# Mutating a nanobody against an RNA polymerase alpha C-terminal domain protein

The starting design is a nanobody (VHH) of 117 residues that has no well-defined position on its target in the model. That target is an RNA polymerase alpha subunit C-terminal domain-containing protein from Oribacterium asaccharolyticum, possibly a single domain of it. All structures and effects described here come from computation, and none has been measured.

Target sequence: MEKNLETFTPIEELHLMVRSYECLKRAGVDSVEKLKMLSEEDLANVRNLGRRNIVDIQRKLAEREEKNANEGNSVQNADEKC

Starting nanobody: QVQLQESGGGLVQPGGSLRLSCAASGSSIRTYDMGWYRQAPGKQRELVAAIEFGGSTKYADSVKGRFTISRDNAKNTVYLQMNSLKPEDTAVYYCTAERRIQGKGYWGQGTQVTVSS

Backbone model:
């Protein structure tokens, strides 16, 4: 059972671009937990958030989630996606 | 489009309790900030309680410690537990849904709460 009342990871831990911080905080997305609740389409609806910013946000979030998931495979597949 | 329907209002004695429910339809409220406002006759509408889509809550000073807002995303519903009710709590209570990432906001039609002996 992992339901906790105080899970809060400041969005600053993702080291995002400045505009990304501004747009997300204005939209009330001040934590990684909240950001994880948003789809790519949700991010596209955030005002003044550009496509490059969205790609960067999603990449950094995916990298953080991979680390947290445990010792899983390296990120070779993520780097190779292209 | 989100449609909101309040229920649970009514007449209650001072010191009593009520639980308001706000059922949403049309879209999931998972990424919506939800809230309750109230308006008494002759008064301006005021925020009572709010709960962000991440779970953080905020309360008006006049209800802090007596009212509790909660959400159940699986049931697409928001609740306001109102304890230790006072005559000053008499008002029409409105549920709200706001999605700040899009600047969209919706209101319910309201439910009357009357606290009187």
């Amino acid at each position: 059972m992992e339901k906790n009342l105080e899970t809060f990871t400041p969005i600053e831990e993702l080291h995002l671009m400045v505009r990304s911080y501004e747009c997300l905080k204005r939209a009330g997305v001040d934590s990684v937990e909240k950001l994880k609740m948003l789809s790519e389409e949700d991010l596209a609806n955030v005002r003044n958030l550009g496509r490059r910013n969205i790609v960067d946000i999603q990449r950094k979030l995916a990298e953080r989630e991979e680390k947290n998931a445990n010792e899983g495979n390296s990120v070779q597949n993520a780097d190779e996606k292209c | 489009q989100v449609q909101l329907q309040e229920s649970g209002g009514g007449l209650v004695q001072p010191g009593g309790s009520l639980r308001l429910s706000c059922a949403a339809s049309g879209s999931s409220i998972r990424t919506y900030d939800m809230g309750w406002y109230r308006q008494a006759p002759g008064k301006q509408r005021e925020l009572v309680a709010a709960i962000e889509f991440g779970g953080s809550t905020k309360y008006a000073d006049s209800v802090k410690g007596r009212f509790t807002i909660s959400r159940d995303n699986a049931k697409n519903t928001v609740y306001l537990q109102m304890n230790s009710l006072k005559p000053e709590d008499t008002a029409v209570y409105y549920c709200t849904a706001e999605r700040r990432i899009q600047g969209k906001g919706y209101w319910g039609q309201g439910t009357q709460v009357t606290v009187s002996s």

Residues are numbered sequentially along each chain, without an antibody numbering scheme. Each mutant is built on, and compared with, the best design so far, called the working design.

## R30Y and I101L

Assuming the binder acquires R30Y in CDR1 and I101L in CDR3, the complex is predicted to be less stable. One mutation trades a positive charge for an aromatic ring, and the other moves a hydrophobic branch. Neither design docks convincingly, so contacts cannot explain the decline.

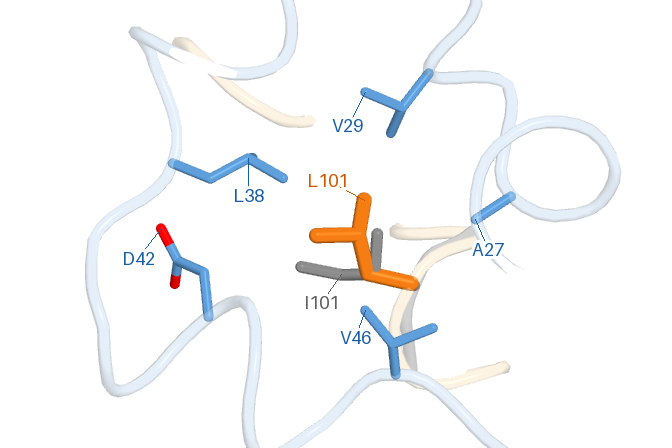
Close-up of I101L with target Ala27, Val29, Leu38, Asp42 and Val46, showing the old side chain in gray, the new one in orange and target residues in blue. In every panel, a dashed line is a polar contact in that particular model; the text follows the consensus of the predictions, so the two can differ.

## T31D

Once T31D is introduced into CDR1, the nanobody is expected to be a weaker binder. A small hydroxyl side chain becomes acidic, but the placement remains uncertain and the cause is unclear.

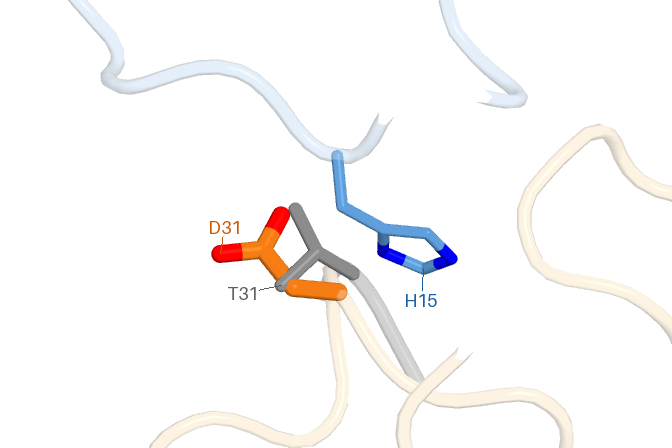
T31D with target His15, the old binder laid onto the new pose.

## F53I and G54P

From what the model says, F53I with G54P likely diminishes binding. CDR2 loses an aromatic ring and exchanges flexible glycine for rigid proline. With no reliable pose before or after, neither change can be singled out.

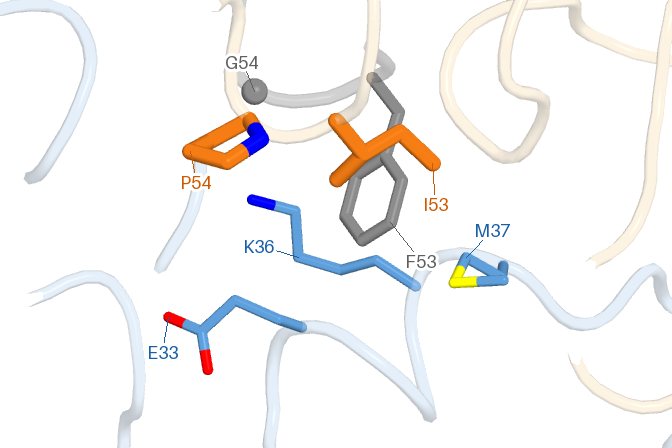
F53I and G54P with target Glu33, Lys36 and Met37, the old binder laid onto the new pose.

## E52D

The E52D mutant is predicted to bind more avidly than the working design. The nanobody now takes a defined position, in which Asp52 of CDR2 rests against Lys34 on a target helix and forms a salt bridge with it. Aspartate keeps the charge of glutamate but is one methylene shorter, which may hold the carboxylate at a more suitable distance. E52D is carried forward.

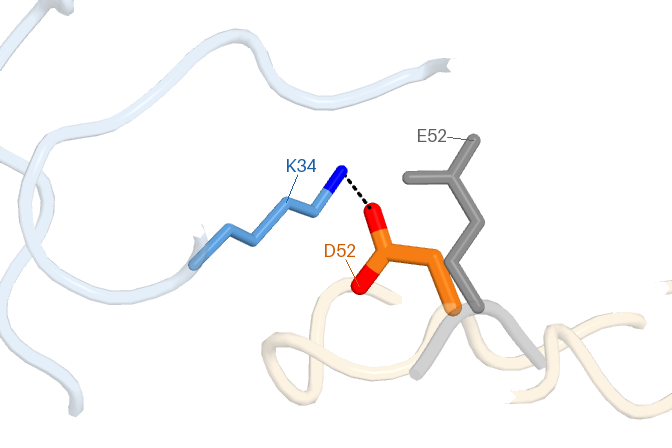
E52D with target Lys34.

## Q102Y and K104L

For the mutant with Q102Y and K104L in CDR3, predicted binding improves greatly. Binder Gln102 lay against target Asn45, whereas Tyr102 covers both Asn45 and Asp42 and hydrogen-bonds to the latter. A broad ring tipped with a hydroxyl seems well suited to this polar helical surface. Position 104 makes no lasting contact as lysine or leucine, so tyrosine is the likelier contributor, though this pair does not separate them. Both mutations join the working design.

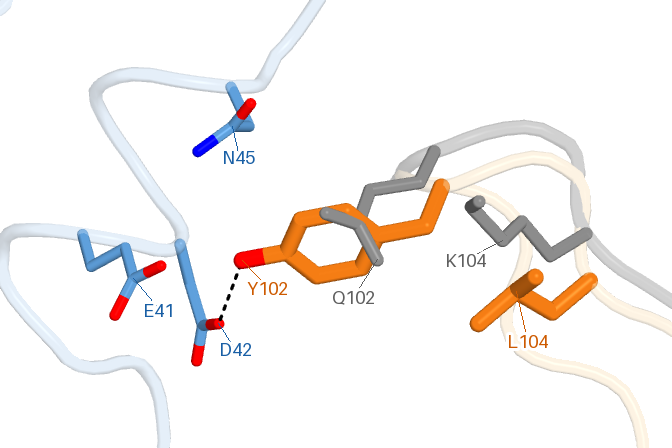
Q102Y and K104L with target Glu41, Asp42 and Asn45.

## G54D and Y102R

If the binder acquires G54D and Y102R, the modelled complex is much less stable. Gly54 of CDR2 only grazed target Glu6 and Lys34, while Tyr102 engaged Asp42 and Asn45. The mutant has no dependable pose, and either the new acid or the lost ring could be responsible.

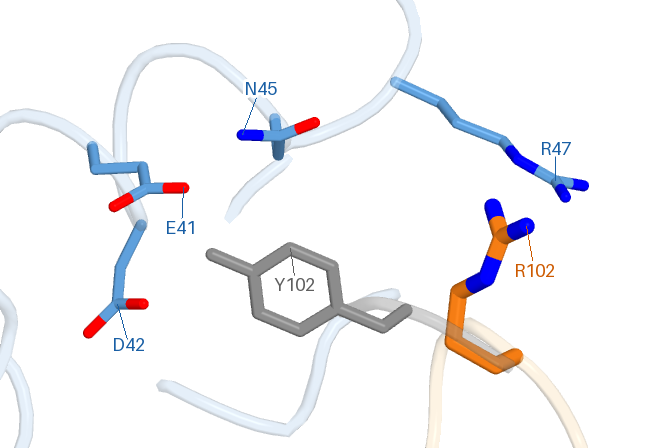
Y102R with target Glu41, Asp42, Asn45 and Arg47, the mutant laid onto the earlier design's pose.

## F53V and R99H

With F53V and R99H introduced, the nanobody becomes a far weaker binder in the prediction. Phe53 of CDR2 lay across target Lys34, Met37 and Leu38, and Arg99 of CDR3 formed a salt bridge with Asp42. Valine offers less hydrophobic surface and histidine is largely uncharged. The defined pose disappears, but the two effects cannot be told apart.

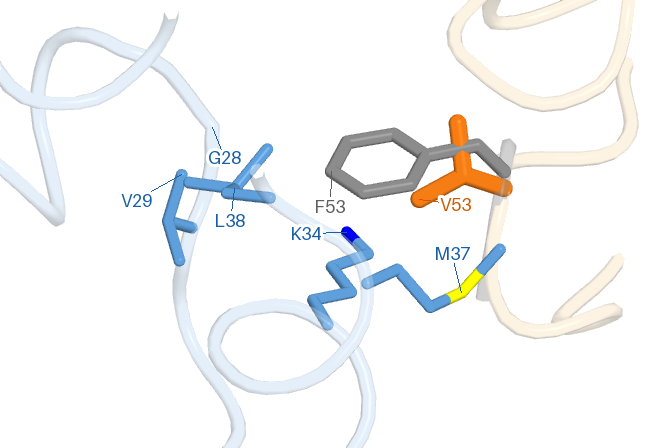
F53V with target Gly28, Val29, Lys34, Met37 and Leu38, the mutant laid onto the earlier design's pose.

## R100W

According to the model, R100W likely diminishes binding sharply. Arg100 of CDR3 leaned on target Ala27, and with tryptophan the nanobody can no longer be placed reliably. A rigid double ring may fit poorly where a slender, flexible side chain lay.

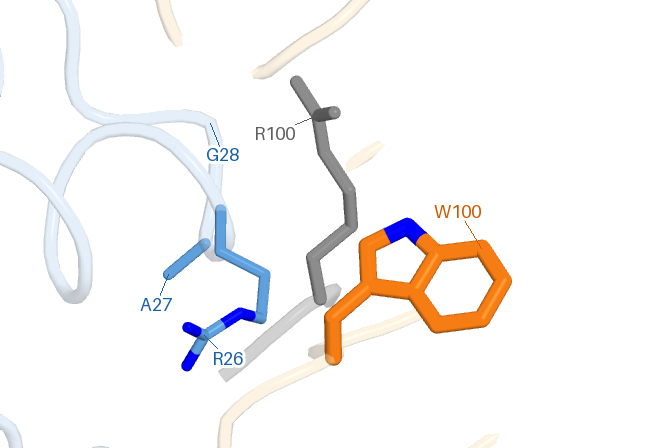
R100W with target Arg26, Ala27 and Gly28.

## Y102G

The Y102G mutant is expected to bind far less avidly than the working design. Glycine removes the hydrogen bond to target Asp42 and the ring that covered Asp42 and Asn45, and no clear pose survives. This single mutation suggests that the tyrosine helps anchor CDR3, although glycine may also loosen the loop.

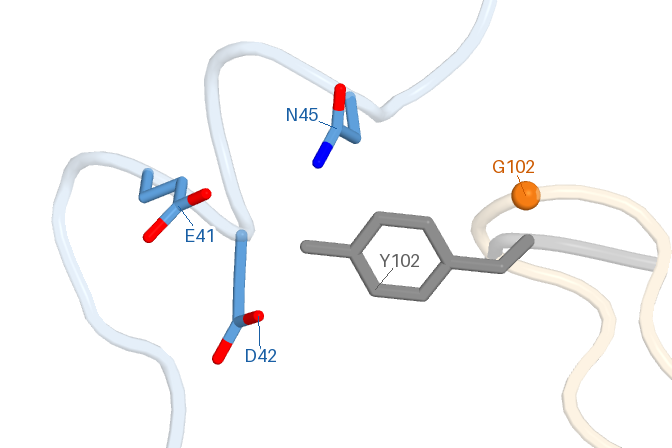
Y102G with target Glu41, Asp42 and Asn45.

## R99N

For the R99N mutant, computed binding improves. Binder Arg99 gives up its salt bridge with target Asp42, and Asn99 forms no persistent contact in its place, so the contacts do not account for the gain. The salt bridge appears dispensable, which makes its loss alone an unlikely explanation for the earlier F53V and R99H result. R99N is retained.

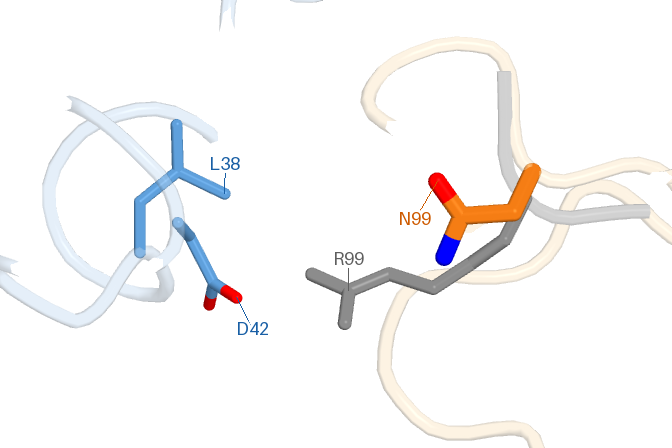
R99N with target Leu38 and Asp42.

## Y102Q

Assuming the binder reverts through Y102Q, the complex is predicted to be much less stable. Glutamine still meets target Asn45 but loses both the hydrogen bond and the packing with Asp42. Because Leu104 remains, this supports a major role for tyrosine in the earlier paired gain.

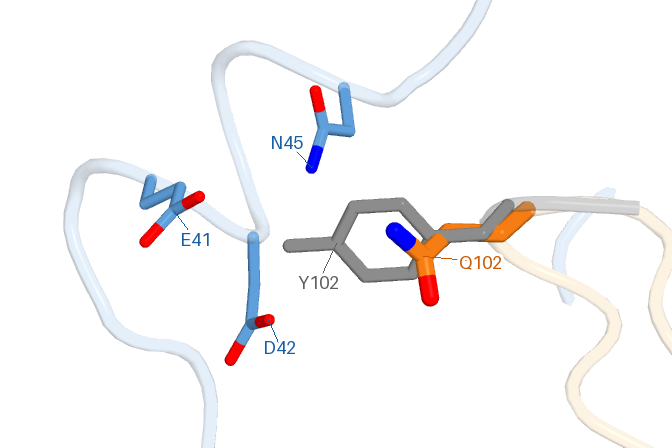
Y102Q with target Glu41, Asp42 and Asn45.

## D52G

Once D52G is introduced, the nanobody is expected to bind far more weakly. Binder Asp52 touched and paired with target Lys34, though it also lay near the like charge of target Asp30. Glycine removes attraction and repulsion together, and the pose becomes uncertain. The salt bridge seems to outweigh the unfavorable neighbor.

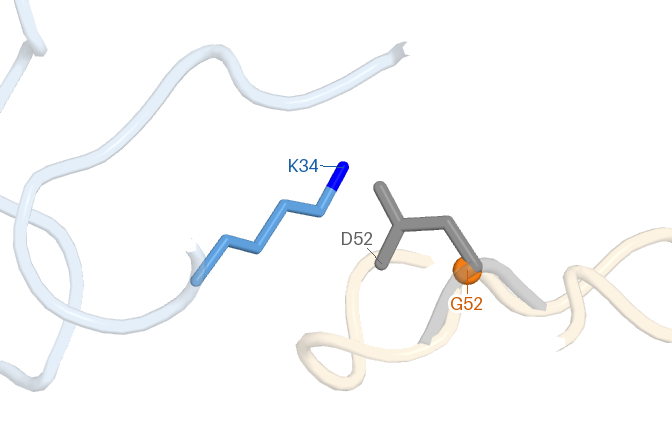
D52G with target Lys34, the mutant laid onto the earlier design's pose.

## R30D and Y102G

The model indicates that R30D with Y102G greatly diminishes binding. Binder Arg30 rested on target Met37 and hydrogen-bonded to its backbone, while Tyr102 held Asp42 and Asn45. No credible pose remains. Since Y102G alone was already very damaging, little can be concluded about the charge reversal.

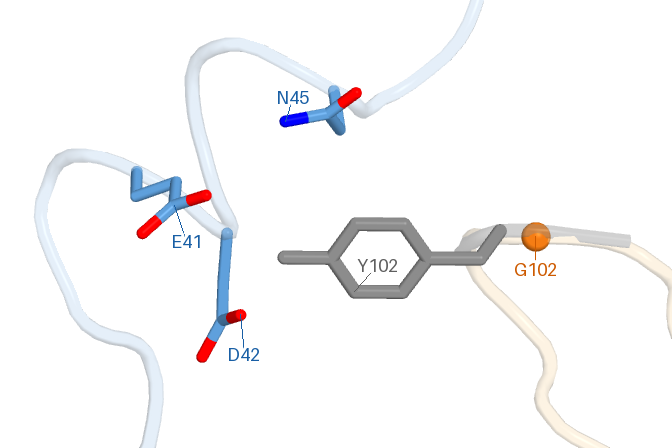
Y102G with target Glu41, Asp42 and Asn45, the mutant laid onto the earlier design's pose.

## F53I and S56V

The mutant with F53I and S56V in CDR2 is predicted to bind far less avidly than the working design. Ser56 had no regular partner, whereas Phe53 covered target Lys34, Met37 and Leu38. The loss of a defined pose may mean that isoleucine cannot span this patch as a flat ring does, but an effect of Val56 is not excluded.

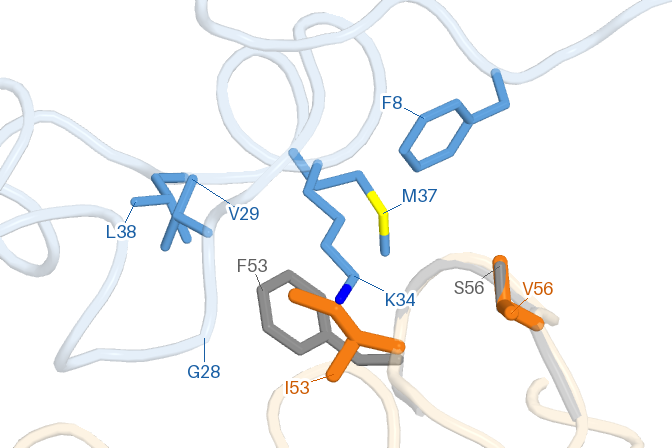
F53I and S56V with target Phe8, Gly28, Val29, Lys34, Met37 and Leu38, the mutant laid onto the earlier design's pose.

## Y102R

For the Y102R mutant, modelled binding deteriorates. Arginine keeps the contact with target Asn45 and replaces tyrosine's hydrogen bond with salt bridges to Glu41 and Asp42. Binder Asp52 is also no longer close to target Asp30. Despite these apparent advantages, charge pairing seems not to compensate for the ring's fit against Asp42, though it may explain why the loss is milder than with glycine or glutamine.

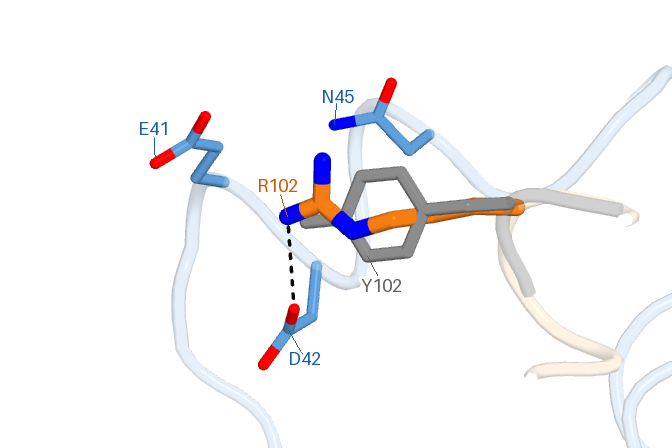
Y102R with target Glu41, Asp42 and Asn45.

## I101T

Should the binder acquire I101T, the complex is expected to be much less stable. Ile101 of CDR3 nestled among target Leu38, Asn45 and Val46. Threonine keeps Val46 and touches Asp42, but loses Leu38 and Asn45. Being smaller and more polar, it probably fills this partly hydrophobic site poorly.

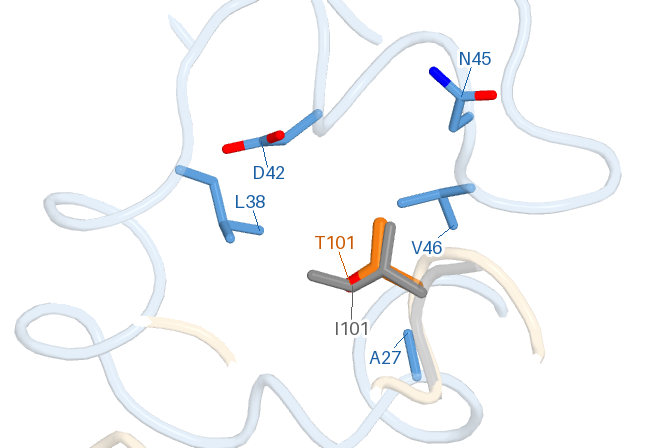
I101T with target Ala27, Leu38, Asp42, Asn45 and Val46.

## G54L

After G54L is introduced, the nanobody is a far weaker binder by prediction. Gly54 just brushed target Lys34, and with leucine the docking becomes unreliable. There may be little room for a side chain, or CDR2 may need a backbone shape that glycine allows. Either reading agrees with the earlier paired mutants containing proline or aspartate here.

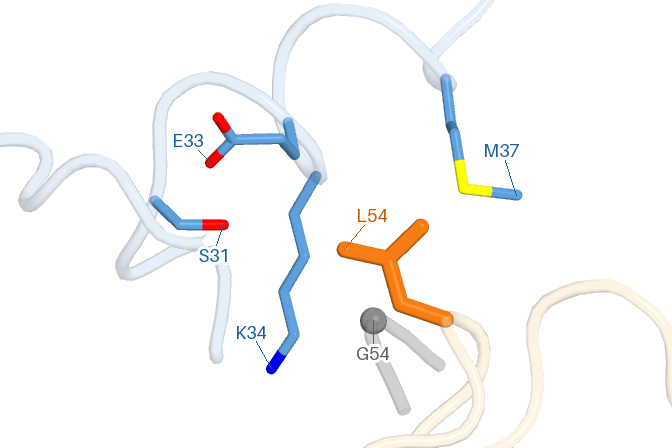
G54L with target Ser31, Glu33, Lys34 and Met37.

## The resulting design

The best design overall carries E52D, R99N, Q102Y and K104L. It is predicted to bind far better than the start, with moderate confidence in the modelled interface.

Final nanobody: QVQLQESGGGLVQPGGSLRLSCAASGSSIRTYDMGWYRQAPGKQRELVAAIDFGGSTKYADSVKGRFTISRDNAKNTVYLQMNSLKPEDTAVYYCTAENRIYGLGYWGQGTQVTVSS

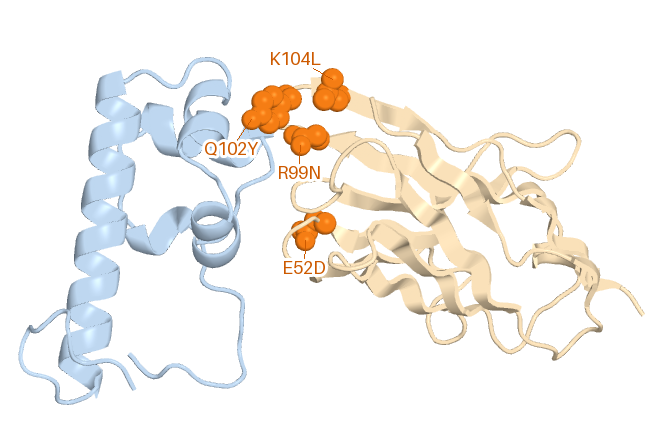
The whole final complex, with the target pale blue, the binder pale orange and side chains that differ from the start as orange spheres.

## What the predictions favor

Around target Lys34, Met37 and Leu38, the predictions favor a short acid at binder position 52 to pair with the lysine, and glycine at 54. Phe53 covers this patch and Arg30 hydrogen-bonds to the Met37 backbone. Both seem worth keeping, although neither was mutated alone.

In CDR3, the predictions favor tyrosine at 102 against target Asp42 and Asn45, and hydrophobic isoleucine at 101 against Leu38, Asn45 and Val46. They also favor slender Arg100, which lies along target Ala27 and Gly28 and hydrogen-bonds to the Arg26 backbone. Asparagine is preferred to arginine at 99 for reasons that remain unclear, and the value of Leu104 is unresolved.

The changes to avoid are removing the acid at 52, adding bulk at 54, placing tryptophan at 100, making 101 small and polar, and replacing the ring at 102, even with a residue that offers salt bridges.